# Design review: an antibody Fv against a DUF393 domain-containing protein

The target was a DUF393 domain-containing protein from Betaproteobacteria.

Target sequence: MSTTDTTASTVLYDGSCPLCTLEINQYKKITPDGKINWVDVSAAEFVPPMGQSKEALMQRFHVIKPNGDLVSGAAAFVHVWEQLPGWSRLASVAKFPGALDVMDFGYDKFLKIRPKIQNLFKKTPCA

Starting Fv: VH: EVQLVQSGAEVKKPGESLKISCKGSGYTGSLQLIGWVRQMPGKGLEWMGIIIVDDSDTRYSPSFQGQVTISADKSITTAYLQWSSLKASDTAMYYCARIGHLGIRTYWGQGTLVTVSS VL: DIVMTQTPLSSPVTLGQPASISCRSSQSLEYFDNRTALSWLQQRPGQPPRLLIYDASKRASGVPDRFSGSGAGTDFTLKISRVEAEDVGVYYCMQLLQDPLTFGGGTKVEIK

A model of the two together, with the target as the first chain:
Amino acid sequence: MSTTDTTASTVLYDGSCPLCTLEINQYKKITPDGKINWVDVSAAEFVPPMGQSKEALMQRFHVIKPNGDLVSGAAAFVHVWEQLPGWSRLASVAKFPGALDVMDFGYDKFLKIRPKIQNLFKKTPCA
Amino acid sequence: EVQLVQSGAEVKKPGESLKISCKGSGYTGSLQLIGWVRQMPGKGLEWMGIIIVDDSDTRYSPSFQGQVTISADKSITTAYLQWSSLKASDTAMYYCARIGHLGIRTYWGQGTLVTVSS
Amino acid sequence: DIVMTQTPLSSPVTLGQPASISCRSSQSLEYFDNRTALSWLQQRPGQPPRLLIYDASKRASGVPDRFSGSGAGTDFTLKISRVEAEDVGVYYCMQLLQDPLTFGGGTKVEIK
């Protein structure tokens, strides 16, 4: 088995987001070694790739595909699911017409409320 | 398969303007990052600048800042390099390149020879 | 700016013999995703540059296995195990870590 494939996908995630981190940690547990590079964009030493800002990367989920293309939102999640054992069935559902649009709509609504949820955790611990 | 096709060779006089093009084909999305490279006769490669195609944001190498304009039209997947007033010292081969993340899948155009002589 | 220093300037080689080209960067080219932002380009006479090696050691599609790249951090090497007539040309290293992108000065490989 070769471990020299450097065209692995790169997941750019916000490690300061507790909700995002829970999901990413689950993916890490089941991801084959070397298939995905996990990069926490919230780290102080992080420098964004050319053409991106740290702010944009923290606002949405981003993935760099093996071909070097950057994707975000639902398409980024689907790309990750295609590479996880047992999750490819979920990725297949996203191939139906309109599925990604629906998924992006829900994701965009989640992003609008995410700061409020995270501020609640900071100021008012769960009762 | 991605291909970058550049416009044809140009013969110009000093003081004339010029706009050369670099069109992507076989690519199913945005070109993302396109760079321009100059190679003077018998010399090495010189980075001129890049454009982030979706944002039309450009970055120039200091030697080329104010000397050329880089632009793009993403609706036809084309990047441009232009001069408002050519000099004889602009005689060179010009290449465009599509730059993937950290060089993954970098593609080069065939080159455009620009000759500027009186 | 990251300075790329490439040696030798010229490498005349007998057919079938190896060639080795060195490239040194003024700072580390390692990125956060465990990739190295170093590419090697080949430019045959009268032709555009062609990607040979990316990520310091990975051969691009269609590149013969006699080409190999190695190195990490700031020191990189391109090796041609058995030079063939079609390998004549100029080889460049290129850093892709930060803007402005920069090239080494080039190494001319030619047959003795």

All structures and binding effects described here were predicted by a model, and experiments might show something different.

## CDR-L1 and the middle of CDR-H3

Predicted affinity fell sharply with L:F32R + L:Y54W (H: and L: mark the binder's heavy and light chains, target residues have no prefix, and each chain is numbered sequentially). In the starting design, which served as the baseline, L:F32 of CDR-L1 lay against target E45, F46 and V47, while framework residue L:Y54 had no stable contact. The mutant could not be placed reliably on the target. Trading an aromatic ring for a charge may have spoiled the packing, although neither mutation was tested alone.

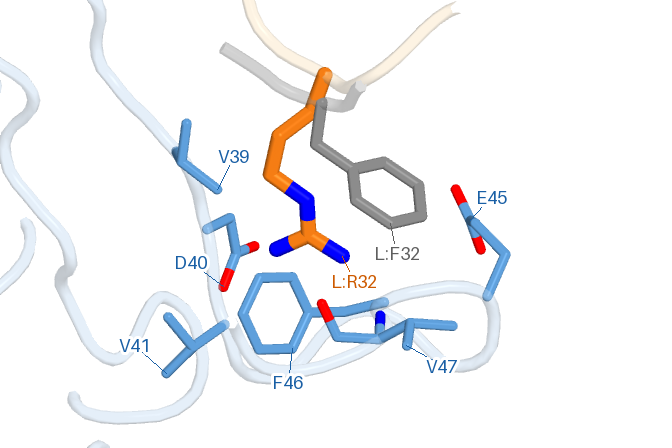
L:F32R laid onto the baseline pose near target V39, E45, F46 and V47, with the old side chain gray, the new one orange and target residues blue. Here and below, any dashes link polar atoms that lie close in one sampled model; the description keeps to bonds found in a majority of the models.

H:Y27K + L:Y31L ranked about level with the baseline. L:Y31 had hydrogen-bonded to the backbone of target V47, and leucine, which lacks the hydroxyl, made no lasting contact. Neither H:Y27 nor its replacement engaged the target. The pose shifted, bringing H:Q32 against D69 and H:H101 against L70, which may have offset the loss.

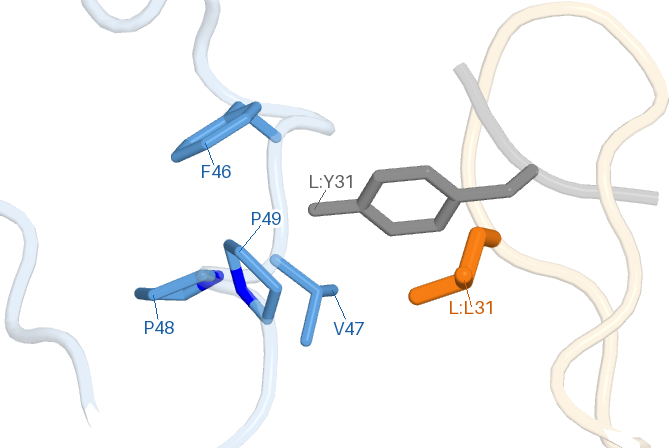
L:Y31L beside target F46, V47, P48 and P49.

H:S30A + H:H101W left predicted affinity essentially unchanged. In CDR-H3, H:H101 had rested on target P49, I64 and G68. The larger tryptophan kept P49 and I64, reached L12 and formed a backbone hydrogen bond with G68, while H:A30 gained contact with D69. However, L:F32 left E45 and V47, so the mutant seemed to exchange contacts without a net benefit.

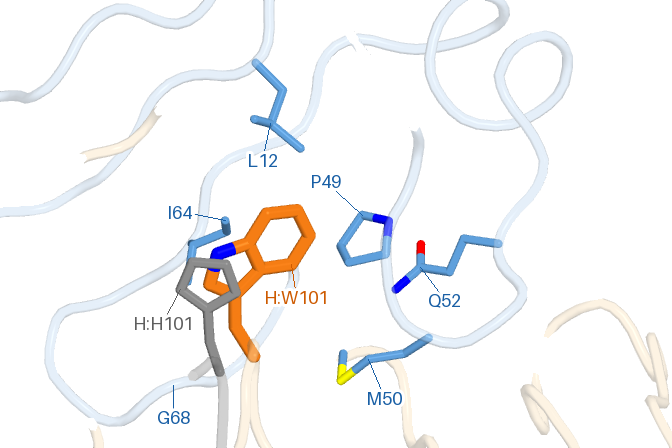
H:H101W among target L12, P49, I64 and G68.

With H:Y27F + L:D33T, predicted affinity stayed about the same. L:D33 had hydrogen-bonded to target T10 and N37; threonine held neither, and H:F27 stayed out of the interface. In a shifted pose, H:L102 met I64 and L:F32 met V39. The aspartate's polar contacts appeared replaceable, at least when new nonpolar packing accompanied their loss.

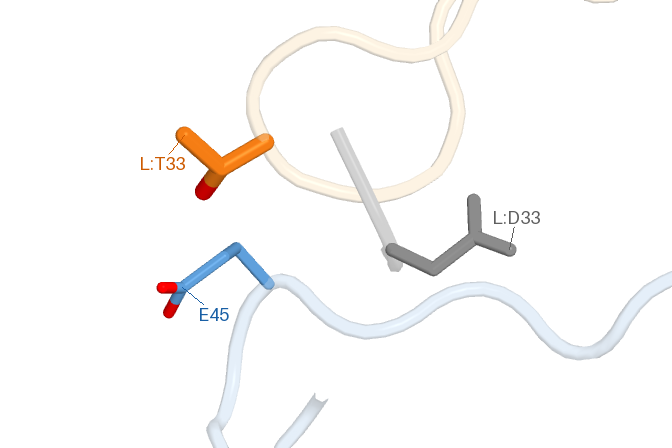
L:D33T near target E45, with the old binder laid onto the new pose.

H:H101D + L:D33S was expected to be a much weaker binder. No dependable pose emerged to compare with the old contacts at target P49, I64, T10 and N37. Because replacing L:D33 had just been tolerated, H:H101D was the likelier cause: a carboxylate is costly to bury against proline and isoleucine, and the acidic D69 lay nearby.

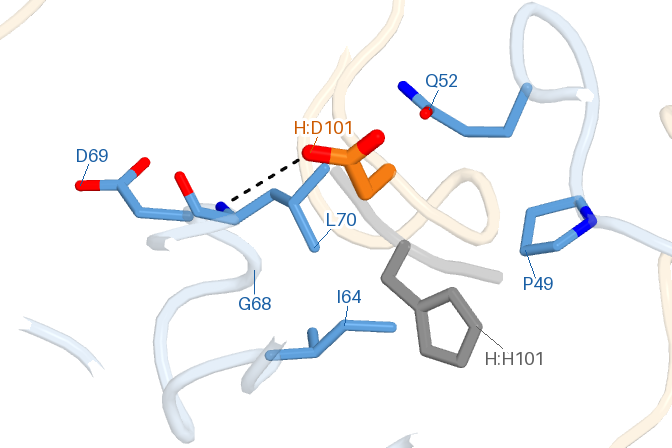
H:H101D with target P49, I64, G68, D69 and L70.

## The target's N67 to L70 segment and N-terminal region

Predicted affinity was lower for H:R105E + L:Y31N. The mutations reversed a CDR-H3 charge beside target N67 and shortened the CDR-L1 side chain that had reached the V47 backbone. The modelled complex was too uncertain to show new contacts, so the loss could not be assigned to either mutation.

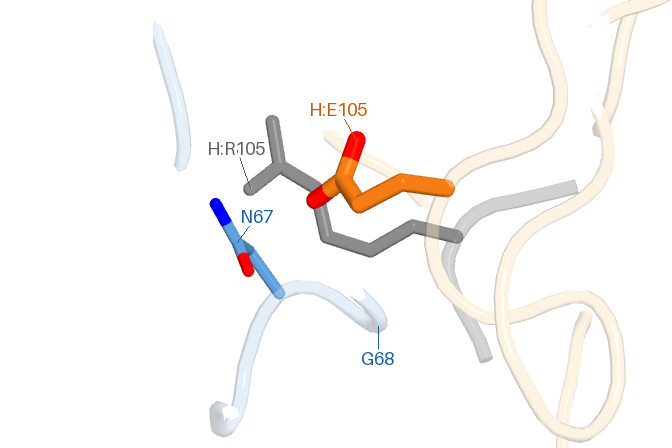
H:R105E next to target N67 and G68.

H:R98Q + L:R35H ranked worse than the baseline. H:R98 in CDR-H3 had formed a salt bridge with target D69, and L:R35 in CDR-L1 had hydrogen-bonded to the backbone of A8. The mutant's binding position was unresolved. Glutamine cannot supply the positive charge and histidine has less reach than arginine, so either change could have contributed.

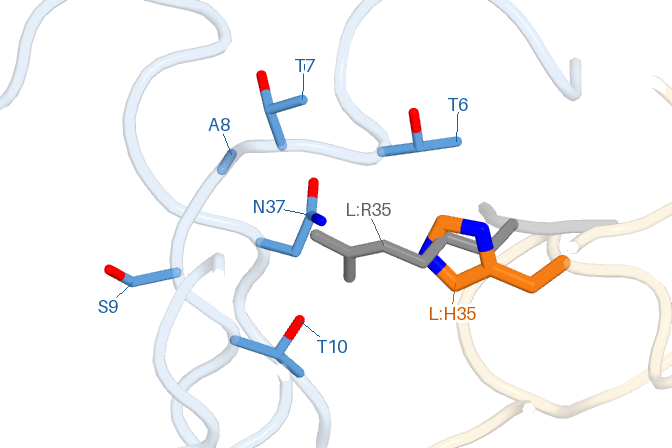
L:R35H near target T6 through T10 and N37.

H:Q32N + L:K58N made little difference to predicted affinity. In CDR-L2, asparagine replaced the lysine's packing against target T6 with a hydrogen bond to the same residue. In CDR-H1, H:Q32 had only grazed L70, and the shorter amide lost that touch. New hydrogen bonds from H:T28 to D69 and from H:S30 to the L70 backbone brought no evident advantage.

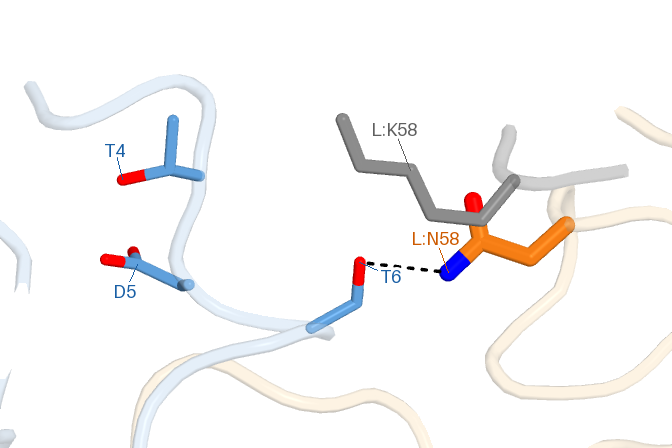
L:K58N alongside target T4, D5 and T6.

## CDR-H1 and the light-chain edge

Predicted affinity decreased with H:L33V + L:Y31R. H:V33 sat against target M50, which the leucine had only brushed, but L:R31 gave up the hydrogen bond to V47 and merely skimmed P49 and I64. Its neighbours changed too: L:F32 moved from E45 and V47 toward L12, V39 and P49, and L:D33 lost its bond to T10. A charge beside this nonpolar surface may have unsettled CDR-L1.

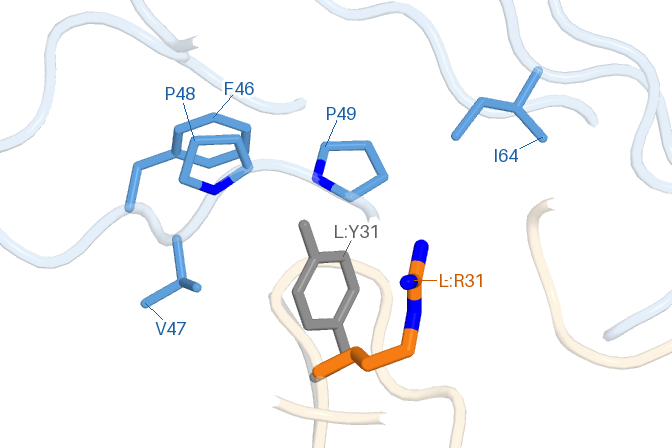
L:Y31R with target F46, V47, P49 and I64.

H:Q32I + L:K58N ranked about the same as the baseline. Neither new side chain held on to the target, so the asparagine's earlier hydrogen bond to T6 did not recur. H:T28 bonded to D69 and H:S30 engaged L70 and V71, while H:I52 left G51 and L:D33 left T10. These gains and losses plausibly cancelled.

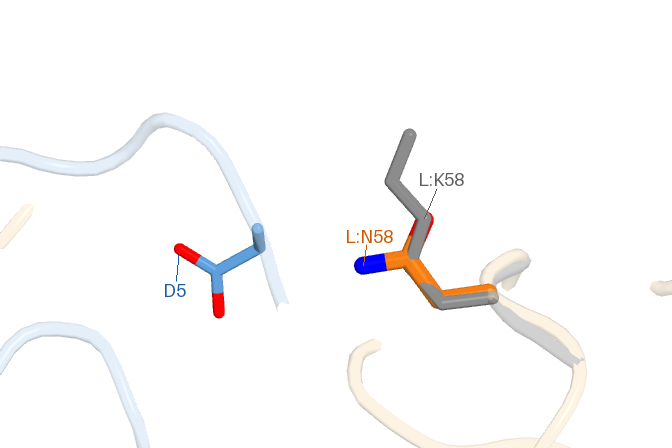
L:K58N near target D5, with the old binder laid onto the new pose.

For H:Q32E + H:I104K, predicted affinity was far lower. H:I104 in CDR-H3 had leaned on target N67, and H:Q32 had lightly touched L70. The mutant gave no trustworthy pose. Lysine may have disrupted the isoleucine's packing, or glutamate may have been repelled by D69, but the two effects could not be separated.

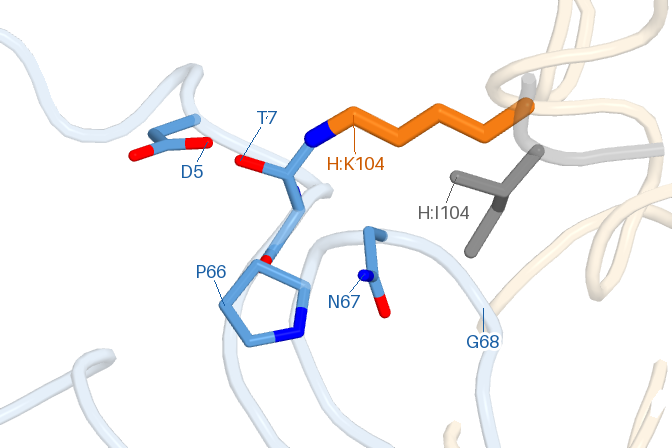
H:I104K laid onto the baseline pose near target P66, N67 and G68.

H:Q32L + H:H101W was expected to be a weaker binder. Tryptophan again covered target L12, P49 and I64, this time without the backbone bond to G68, and H:L32 found no stable partner. L:F32 lost E45 and V47, and L:D33 lost its hydrogen bond to T10. Extra bulk at H:101 had brought no gain in either pairing, and the missing backbone bond might explain why this one fared worse.

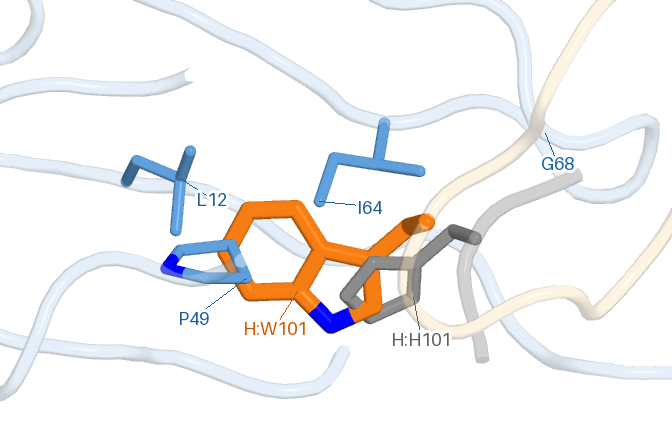
H:H101W facing target L12, P49, I64 and G68.

## CDR-H3 and its neighbouring loops

Predicted affinity fell with H:R98T + L:N34D. Threonine removed the salt bridge to target D69, while L:D34 lost the asparagine's faint contact with N37. Nearby, L:F32 changed partners and L:D33 no longer bonded to T10. Both mutants lacking H:R98 had now ranked worse, suggesting that the salt bridge mattered, although both also altered CDR-L1.

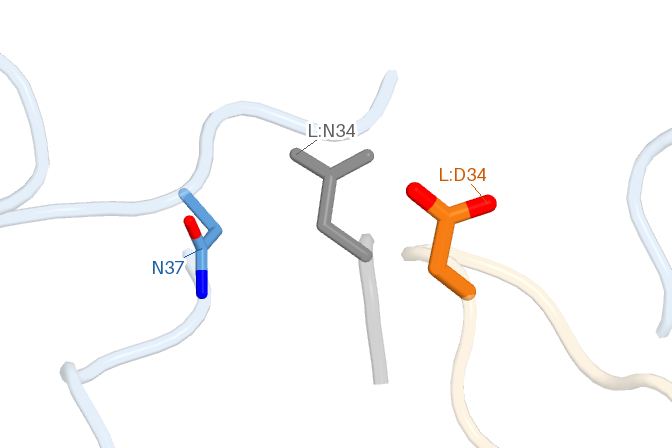
L:N34D beside target N37.

Predicted affinity rose with H:G100N + H:R105E, and this mutant replaced the starting design as the baseline. Where glycine had made no stable contact, H:N100 fitted against target G68 and D69 and hydrogen-bonded to D69 and the N67 backbone. An amide can both donate and accept hydrogen bonds, which suited this polar stretch. H:E105 still touched N67 but put a negative charge close to D69, so the asparagine seemed the likelier source of the gain, though it was not tested alone. The pose also shifted, moving H:H101 off P49, I64 and G68 toward M50, G51, Q52 and L70.

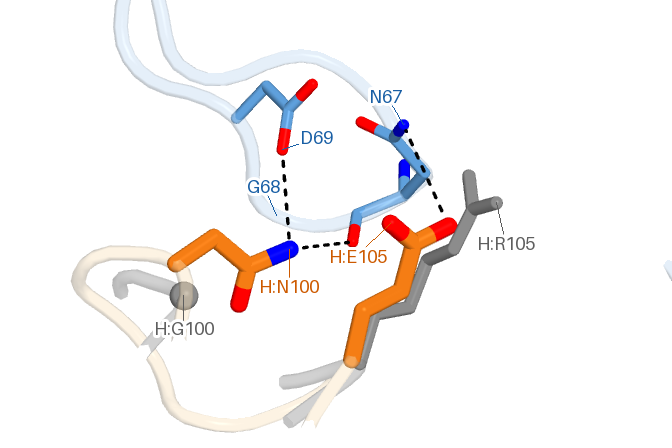
H:G100N + H:R105E at target N67, G68 and D69, with the old binder laid onto the new pose.

Adding H:L31I + H:H101F increased predicted affinity, and both mutations joined the baseline. The histidine had hydrogen-bonded to the backbone of target M50 and touched G51, Q52 and L70. After another shift in pose, phenylalanine nestled among P49, L57, I64 and L70, with its backbone bonded to that of G68. A nonpolar ring was a natural match for this hydrophobic patch. In CDR-H1, H:I31 packed against L70 and paired with its backbone, where the leucine had made no lasting contact. Either mutation, or both, could have supplied the gain.

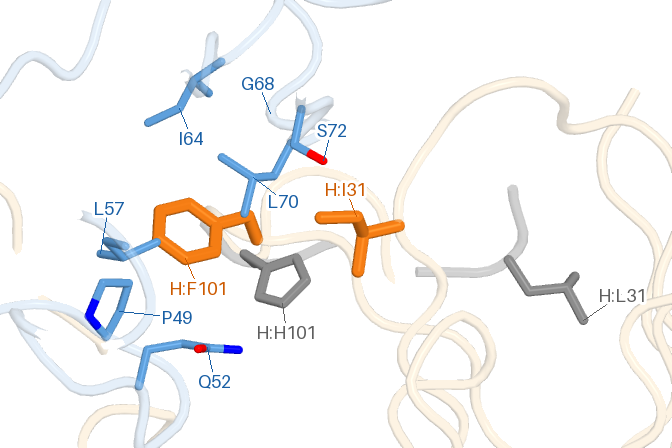
H:L31I + H:H101F with target P49, L57, I64, G68 and L70.

H:R59K + H:F101I ranked far worse than this baseline. In CDR-H2, H:R59 had hydrogen-bonded to the backbone of target G51, whereas lysine only grazed G51 and Q52. H:I101 kept P49, I64, L70 and the G68 bond but no longer reached L57. Backbone bonds from H:L102 to G68 and from L:F32 to V47 also disappeared. The smaller, branched side chain may have underfilled the patch, though its effect could not be separated from losing the arginine.

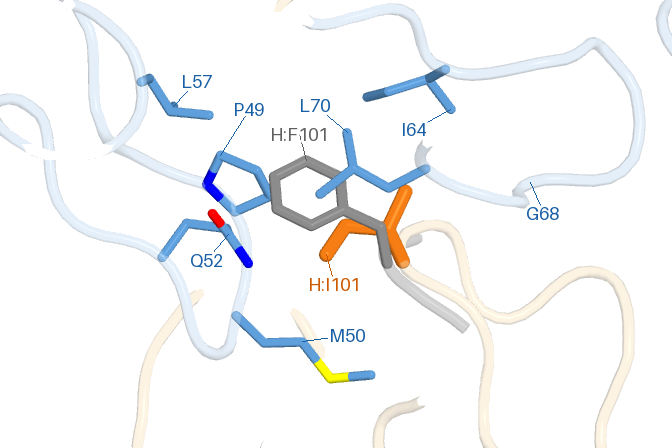
H:F101I among target P49, L57, I64, G68 and L70.

Predicted affinity held steady with H:G29R + L:D99N, so the baseline was kept. In CDR-H1, glycine had scarcely touched target V71, while arginine reached target A75 and L100 and formed salt bridges with target D101 and D104. In CDR-L3, L:N99 remained at the fringe of M50 and G51, as the aspartate had been. The contacts did not explain why the new salt bridges brought no benefit.

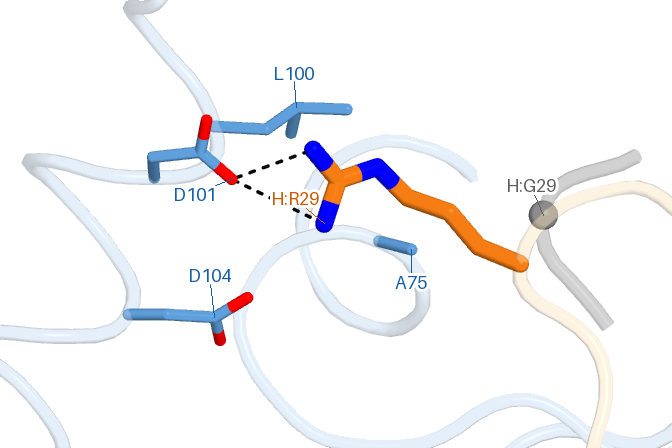
H:G29R with target A75, L100, D101 and D104.

## The interface as a whole

The best design carried H:L31I + H:G100N + H:H101F + H:R105E, with the light chain unchanged. Its predicted affinity was far higher than that of the starting Fv, and its interface was modelled with moderate confidence.

Final Fv: VH: EVQLVQSGAEVKKPGESLKISCKGSGYTGSIQLIGWVRQMPGKGLEWMGIIIVDDSDTRYSPSFQGQVTISADKSITTAYLQWSSLKASDTAMYYCARINFLGIETYWGQGTLVTVSS VL: DIVMTQTPLSSPVTLGQPASISCRSSQSLEYFDNRTALSWLQQRPGQPPRLLIYDASKRASGVPDRFSGSGAGTDFTLKISRVEAEDVGVYYCMQLLQDPLTFGGGTKVEIK

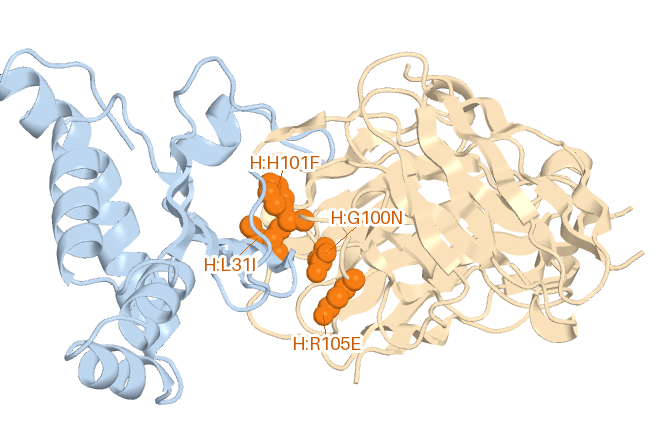
The whole final complex, with the target pale blue, the binder pale orange and the side chains that differ from the start as orange spheres.

The predictions favored a CDR-H3 that combined polar contacts along target N67 to D69 with cover for the hydrophobic patch of P49, L57, I64 and L70. That meant a positive side chain at H:98 for D69, a small amide at H:100, phenylalanine at H:101, and nonpolar residues at H:102 and H:104. Backbone pairing supported this core, from H:F101 and H:L102 to G68 and from H:I31 to L70.

Around it, the favored design kept aromatic L:Y31 and L:F32 near target V47 and P49, and the long hydrogen-bond donor H:R59 at G51. It surrounded M50 with H:L33, H:I99 and L:L96, while the CDR-L3 backbone bonded to M50 and G51.

The predictions disfavored mutants that removed H:R98, put charges at H:101, H:104, H:32, L:31 or L:32, or shortened H:R59 and H:F101 together. Tryptophan at H:101 and added contacts at the rim offered no predicted gain. Because every mutant changed two residues, these preferences for individual positions remained inferences.